The target is a bacterial protein containing a DUF3467 domain, and the sequence used here may cover only part of that protein. The binder is a nanobody, numbered sequentially along its chain.

Target: MSLPTQPNVKLVNDGGYRENYANSVQMRVNIWDFFLVFGTLQQQTEAVVEIKNFQGIYLSPQQAKALLGLLQQNVAGYETAFGEIKLDPRMAPHGPVH

Starting nanobody: QVQLVESGGGLVQAGGSLRLSCTASGRSISTIIMAWFRQAPGKERDRVSAIGADGGITWYHDSVKGRFTISRDNAKNTVYLQMNSLKPEDTAVYYCAAIDLPLYPPRPPEIYWGQGTQVTVSS

Co-folded model of the target and the binder:
Amino acid sequence: MSLPTQPNVKLVNDGGYRENYANSVQMRVNIWDFFLVFGTLQQQTEAVVEIKNFQGIYLSPQQAKALLGLLQQNVAGYETAFGEIKLDPRMAPHGPVH
Amino acid sequence: QVQLVESGGGLVQAGGSLRLSCTASGRSISTIIMAWFRQAPGKERDRVSAIGADGGITWYHDSVKGRFTISRDNAKNTVYLQMNSLKPEDTAVYYCAAIDLPLYPPRPPEIYWGQGTQVTVSS
């Protein structure tokens, strides 16, 4: 027994579409949303690390769960092809800094 | 669905060269990561080399770096592994893999394997 045909997904960029590089992501969860903040790590001395944020994005809890799945699956496939991604355990802290 | 057919394996003397080919059918590989794996008798299947969808990113296992070169020709739907300066330790069945990563929505990565081609390097 076959299921009904799913609708086609059409991905269209609007006029405000921009591509940025981020090497820092912070996250805050509130009652209604997941909030991701994207930034770039600035060059700093050994005592201080500065992160310059350029974009914040609110996600619904449902979309945040879907993002988790997408990341897990893509990282697994990436590591199958290219080998283990090594994380430095001494990386700067995640999340907001006051 | 992707079917992969490897060719170019065989017997070669140490120090020699072989070029493996892997031709895909069923869909274009232009958006797919392509890779070579190998499995020697009694060992697990290991990564050998991989090439990103646009050919801009390549990876090589340390044991083959400088000797093997991966490339792709999307017009022919084919990926290659040029193997130079072959050693007896390179003896294995070589497998082509196509690794299709999800863009949207979430789904498991789809990995397609060829049947393998034997490479034997005699001393």

The site is a helical stretch from target Ala66 to Phe82, together with loop residues Val9, Leu11 and Gly83. The nanobody's CDR3 lies along the helix, while CDR1, CDR2 and framework residues gather around its end.

All structures and outcomes here are computed, with a model's assessment of the interface standing in for an experiment. Every substitution is in the nanobody, and each mutant is built on and compared with the incumbent, the best design so far.

## Positions 57 and 108

What happens when p.Ile57Leu in CDR2 is paired with p.Pro108Lys in CDR3?

Prediction: the pair impairs binding. Ile57 rests against target Phe82, and Pro108 grazes target Gln73. The mutant has no reliable pose, so its contacts are unknown, and neither substitution can be singled out.

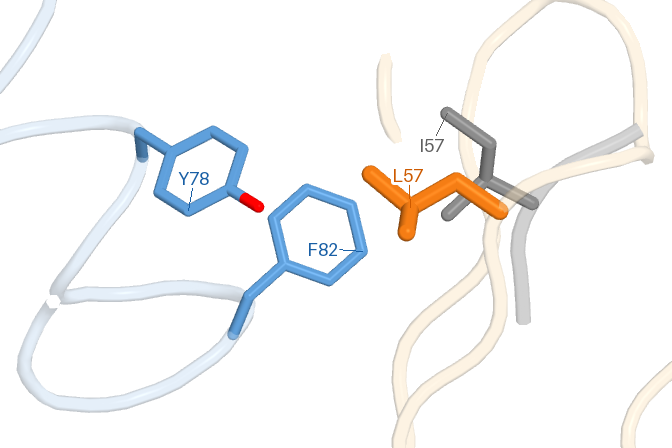
The p.Ile57Leu substitution near target Tyr78 and Phe82, with the old side chain gray, the new one orange and target residues blue. The close-ups each come from a single predicted structure, whose polar contacts are dashed; only those that persist from model to model count as bonds in the text.

## Leucine at 99

Can CDR3 take p.Ile99Leu, which only moves a branch in the side chain?

Prediction: it is severely damaging. Ile99 fits against target Gly77, Thr80 and Ala81, whereas the leucine mutant cannot be placed with confidence. The two residues are equally large, so shape probably matters here.

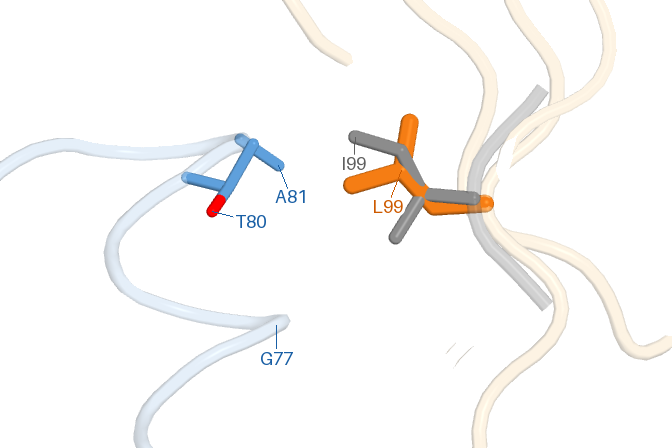
The p.Ile99Leu substitution beside target Gly77, Thr80 and Ala81.

## Valine at 33

What does trimming a carbon with p.Ile33Val do in CDR1?

Prediction: modelled affinity falls sharply. Ile33 presses against target Phe82, and with valine no dependable complex emerges. The ring may need the full reach of isoleucine.

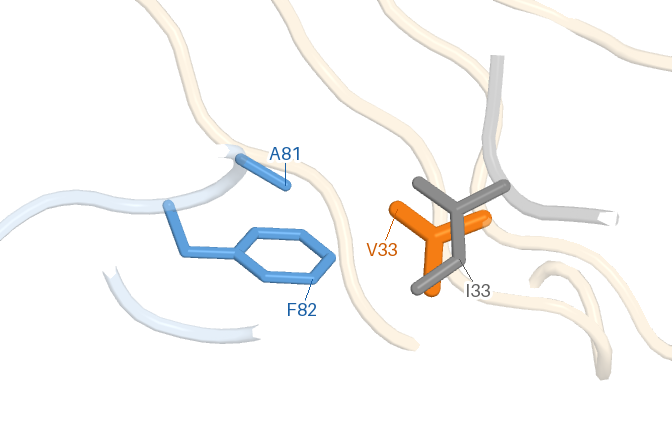
The p.Ile33Val substitution near target Ala81 and Phe82.

## Aspartate at 33

How does a charge fare at the same position, through p.Ile33Asp?

Prediction: it is strongly deleterious, and the pose is again uncertain. A carboxylate is costly to bury beside target Phe82. Together with valine, this suggests that both size and hydrophobicity count.

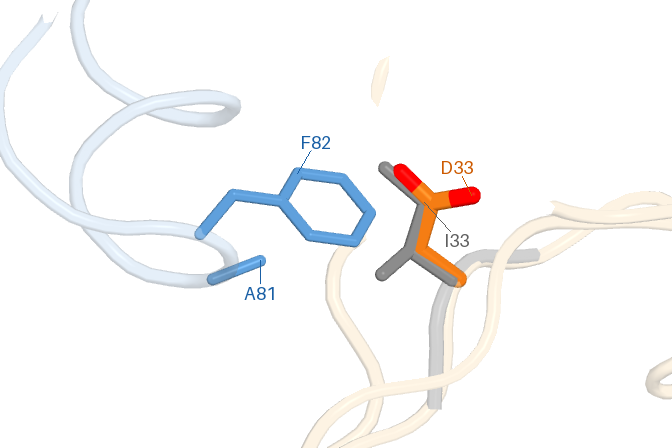
The p.Ile33Asp mutant laid onto the incumbent's pose, near target Ala81 and Phe82.

## Positions 52 and 111

What follows from p.Gly52Ser in CDR2 plus p.Ile111Lys in CDR3?

Prediction: the mutant is far less likely to bind, by the model, and has no settled pose. Gly52 only brushes target Phe82, as Ile111 does target Thr80. Such faint contacts do not explain so large a loss.

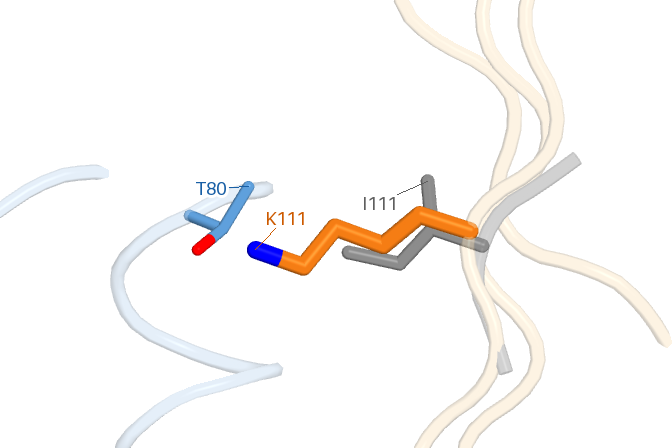
The p.Ile111Lys substitution near target Thr80.

## Alanine at 99

Does a much smaller side chain, p.Ile99Ala, suit the helix?

Prediction: binding is greatly impaired, with no trustworthy pose. A methyl group probably cannot cover target Gly77, Thr80 and Ala81 as isoleucine does. Like leucine, alanine points to a close fit at this position.

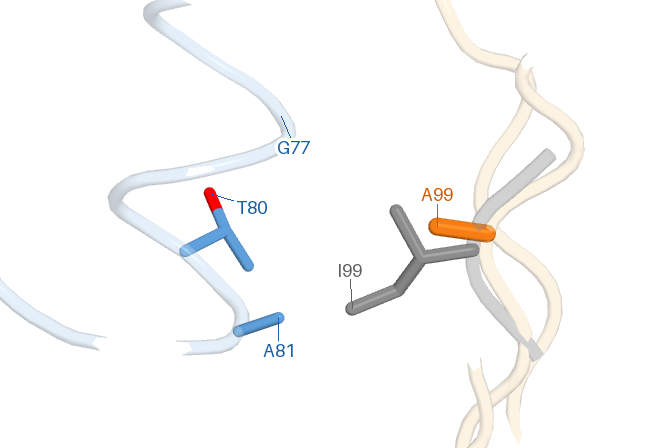
The p.Ile99Ala mutant laid onto the incumbent's pose, beside target Gly77, Thr80 and Ala81.

## Valine at 57

What is the effect of shortening a CDR2 side chain with p.Ile57Val?

Prediction: it is tolerated, though the incumbent stays. Valine gives up the contact with target Phe82 and makes no lasting replacement. That contact appears dispensable, unlike the one Ile33 makes with the same ring.

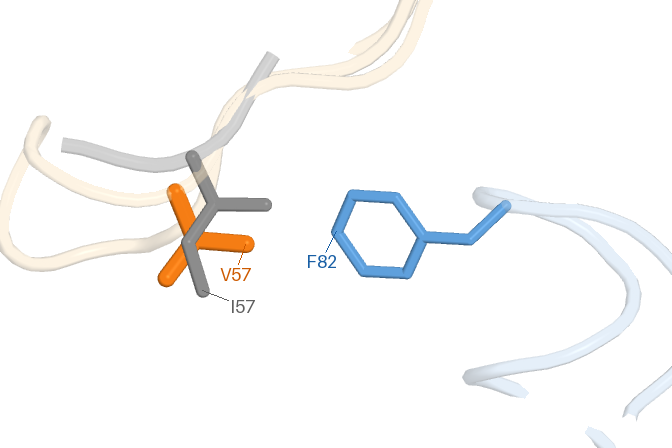
The p.Ile57Val substitution near target Phe82.

## Leucine at 108

How does CDR3 respond to p.Pro108Leu?

Prediction: computed affinity decreases, and the pose becomes unreliable. Pro108 hardly meets target Gln73, so lost contact explains little. Proline restricts the backbone and may help shape this version of the loop.

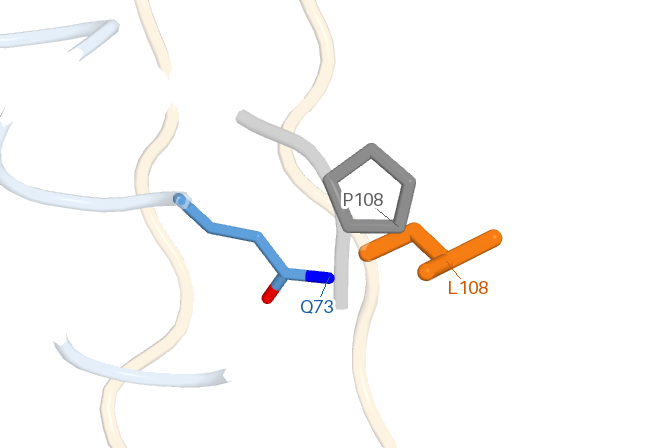
The p.Pro108Leu substitution near target Gln73.

## Tryptophan at 101

What comes of enlarging a CDR3 side chain with p.Leu101Trp?

Prediction: it is highly damaging. Leu101 lies over target Gly77, where the lack of a side chain allows close approach to the helix. The mutant has no convincing pose, perhaps because the indole ring does not fit.

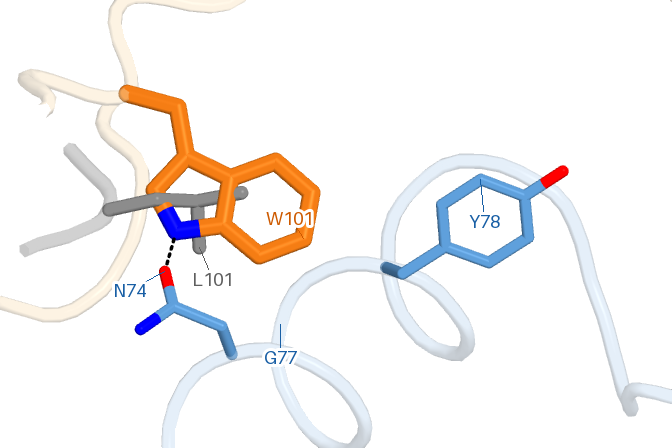
The p.Leu101Trp substitution beside target Asn74, Gly77 and Tyr78.

## Glycine at 103

What if p.Leu103Gly removes a CDR3 side chain altogether?

Prediction: binding is heavily impaired, and the model finds no firm placement. Leu103 only skims target Leu11 and Leu70, so the cause may instead be the backbone freedom that glycine brings.

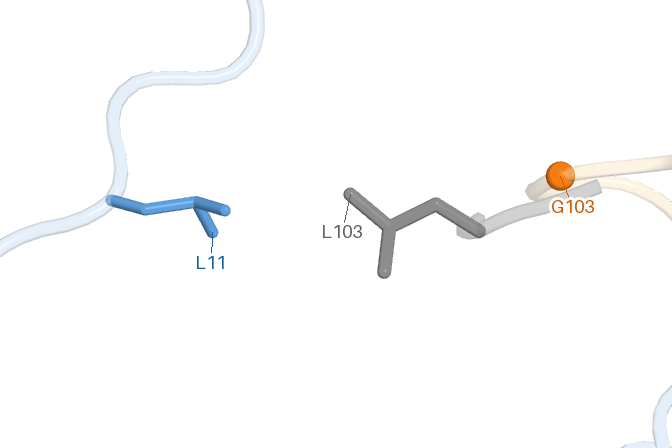
The p.Leu103Gly substitution near target Leu11.

## Positions 101 and 102

How do the neighboring substitutions p.Leu101Ala and p.Pro102Ile fare together?

Prediction: they are strongly deleterious. In the incumbent, Leu101 covers target Gly77, while Pro102 sits against target Leu70 and Asn74 and makes a backbone hydrogen bond to the latter. The mutant's pose is unresolved, and either lost bulk or an altered backbone could be responsible.

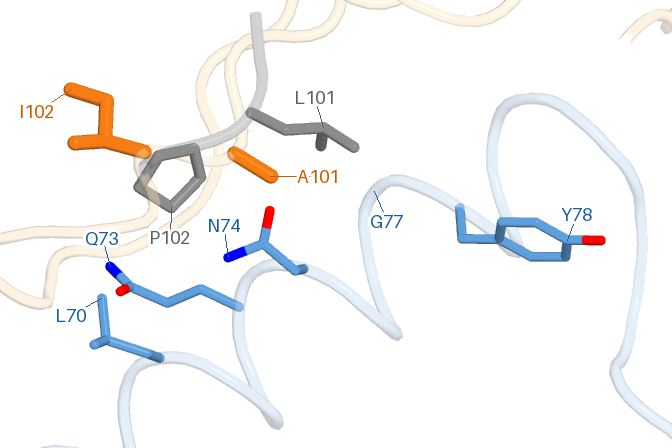
The p.Leu101Ala and p.Pro102Ile substitutions beside target Leu70, Gln73, Asn74, Gly77 and Tyr78.

## Positions 52 and 104

What do p.Gly52Asp in CDR2 and p.Tyr104Lys in CDR3 bring?

Prediction: modelled affinity drops steeply, leaving no credible pose. Gly52 borders target Phe82, and Tyr104 leans on target Val9. Both substitutions put charge near hydrophobic side chains, and either could be costly.

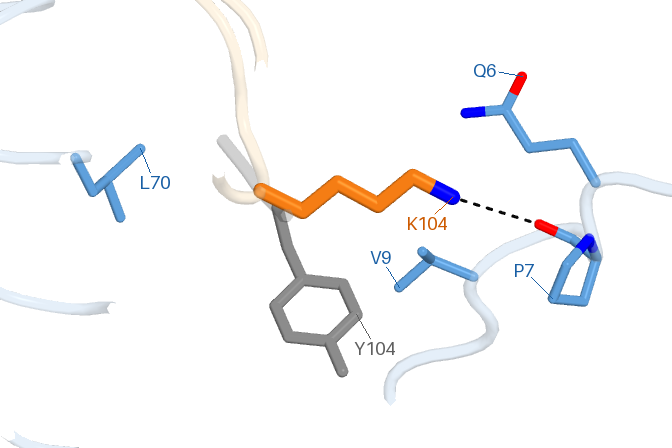
The p.Tyr104Lys substitution near target Gln6, Pro7, Val9 and Leu70.

## Positions 103 and 105

What happens when p.Leu103Pro and p.Pro105Ala relocate a proline within CDR3?

Prediction: the pair is neutral and is not kept. Both positions still graze target Leu70, though 103 no longer brushes target Leu11. At target Phe82, nanobody Arg47 gains contact and Ile57 loses it. Leucine is apparently not essential at 103, which fits a backbone explanation for the glycine result.

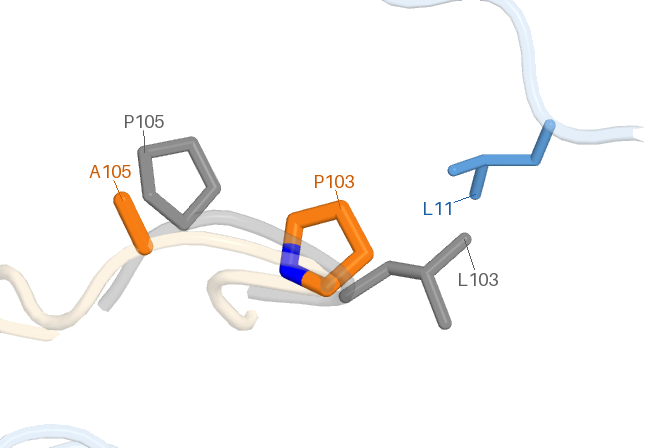
The p.Leu103Pro and p.Pro105Ala substitutions, with target Leu11.

## Glycine at 106

How does p.Pro106Gly affect CDR3?

Prediction: it is tolerated, and the incumbent is unchanged. Pro106 nestles against target Ala66 and Leu70, whereas glycine merely brushes target Gln6. Nanobody Pro105 takes over at Ala66, perhaps compensating. Elsewhere, Ile57, Pro102 and Pro109 lose their packing against target Phe82, Asn74 and Gly77, respectively.

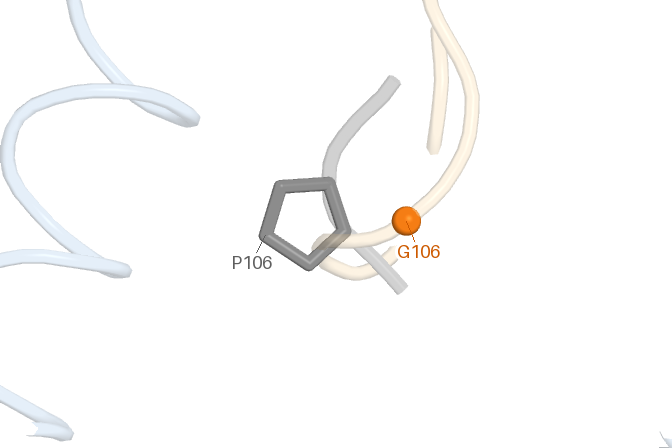
The p.Pro106Gly substitution with the old binder laid onto the new pose, where no target residue is close enough to draw.

## Positions 104 and 109

What is the result of p.Tyr104Phe with p.Pro109Tyr, both in CDR3?

Prediction: the pair greatly improves binding, and this mutant becomes the incumbent. Phe104 keeps tyrosine's contact with target Val9, while Ile57 leaves target Phe82.

Pro109 simply rests on target Gln73 and Gly77. Tyr109 lies across Ala76 and Gly77, hydrogen bonds to Thr80 and makes a backbone hydrogen bond to Gln73. Small helix residues leave room for a flat ring, and tyrosine, unlike proline, has a backbone NH to donate. Tyr109 is thus the likelier contributor, although neither substitution is tested alone.

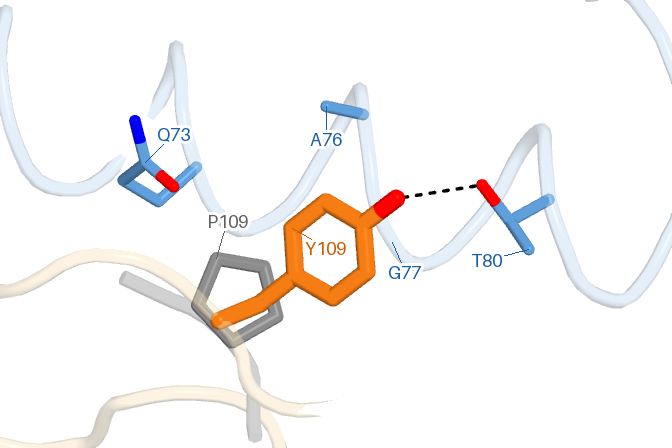
The p.Pro109Tyr substitution beside target Gln73, Ala76, Gly77 and Thr80.

## Lysine at 108

What does p.Pro108Lys do on its own, next to Tyr109?

Prediction: it is neutral and is not carried forward. Lys108 packs against target Gln73, which proline only grazes, and Tyr109 joins it. Nanobody Pro105 picks up target Ala66 and Leu70 as Pro106 releases them and Gly69. Earlier replacements of Pro108 fare worse, but in a different background, so its importance may depend on its neighbors.

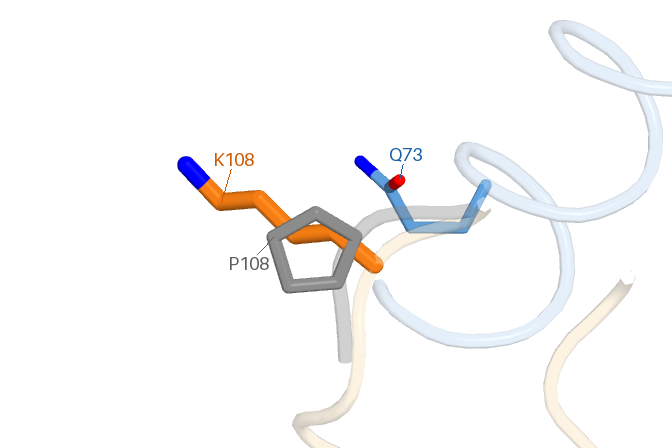
The p.Pro108Lys substitution near target Gln73.

## Positions 59 and 109

How does the interface respond to p.Trp59Ile in CDR2 with p.Tyr109Glu in CDR3?

Prediction: the model makes binding much less likely and offers no reliable pose. Trp59 both packs against target Phe82 and hydrogen bonds to its backbone, a bond isoleucine's side chain cannot make. Glutamate lacks the ring that Tyr109 lays over target Ala76 and Gly77. Either loss could account for the result.

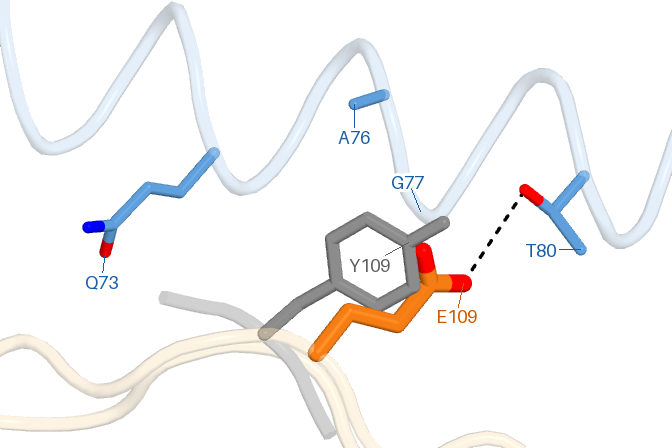
The p.Tyr109Glu substitution beside target Gln73, Ala76, Gly77 and Thr80.

## Positions 102 and 106

What follows from replacing CDR3 prolines with p.Pro102Ala and p.Pro106Phe?

Prediction: computed affinity decreases. Ala102 retains the backbone hydrogen bond to target Asn74 but loses proline's packing on Leu70 and Gln73. Phe106 keeps target Ala66 but not Gly69 or Leu70. Nanobody Ile57 and Pro105 gain contact with target Phe82 and Ala66, respectively, yet Tyr109 loses its backbone bond to Gln73. The pair seems to loosen the loop's seating on the helix.

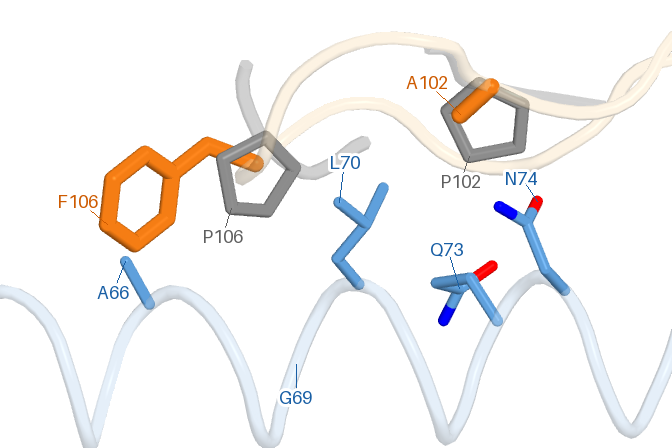
The p.Pro102Ala and p.Pro106Phe substitutions beside target Ala66, Gly69, Leu70, Gln73 and Asn74.

## Glycine at 106 revisited

How does p.Pro106Gly fare with Phe104 and Tyr109 in place?

Prediction: it is beneficial, and the mutant becomes the incumbent. Glycine abandons proline's contacts with target Ala66, Gly69 and Leu70. Nanobody Pro105 settles onto Ala66 and Leu70 instead, and Tyr109 adds packing against target Thr80. Flexibility may let these neighbors seat better, a benefit that depends on context, since the same substitution is neutral in the starting design.

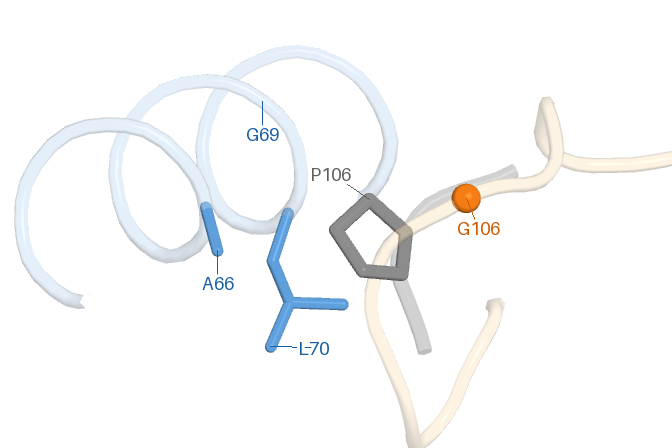
The p.Pro106Gly substitution near target Ala66, Gly69 and Leu70.

## What the target wants

The best design carries p.Tyr104Phe, p.Pro106Gly and p.Pro109Tyr. It is predicted to bind far better than the starting nanobody, with moderate confidence in the modelled interface.

Final nanobody: QVQLVESGGGLVQAGGSLRLSCTASGRSISTIIMAWFRQAPGKERDRVSAIGADGGITWYHDSVKGRFTISRDNAKNTVYLQMNSLKPEDTAVYYCAAIDLPLFPGRPYEIYWGQGTQVTVSS

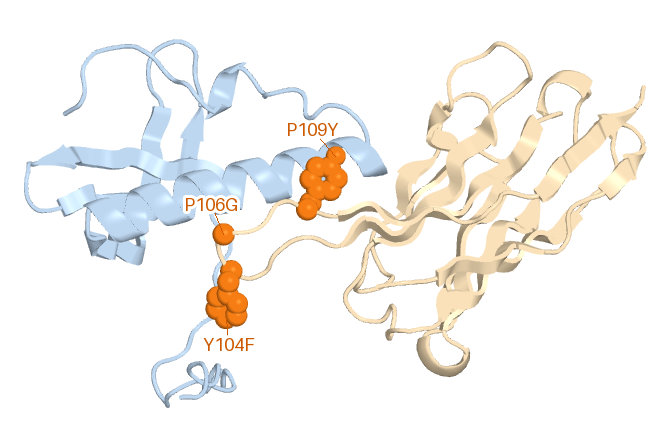
The final complex, with the target pale blue, the nanobody pale orange and side chains that differ from the start as orange spheres.

Around target Ala81 and Phe82, the predictions favor a close hydrophobic fit, supplied by nanobody Ile33, Ala50 and Trp59, with framework Arg47 alongside. Ile57 appears optional.

Along the helix, they favor the aliphatic shapes of nanobody Ile99 and Leu101 over target Gly77, Pro102 against Leu70 and Asn74, and a ring that can also hydrogen bond, Tyr109, reaching Thr80. Nanobody Phe104 covers target Val9, and in this setting glycine at 106 appears to help Pro105 meet Ala66 and Leu70.

The predictions argue against shrinking or charging Ile33, reshaping Ile99, enlarging Leu101 to tryptophan or placing glycine at 103. Charges at 52, 104, 109 and 111 are also suspect, though each is tested only alongside another substitution.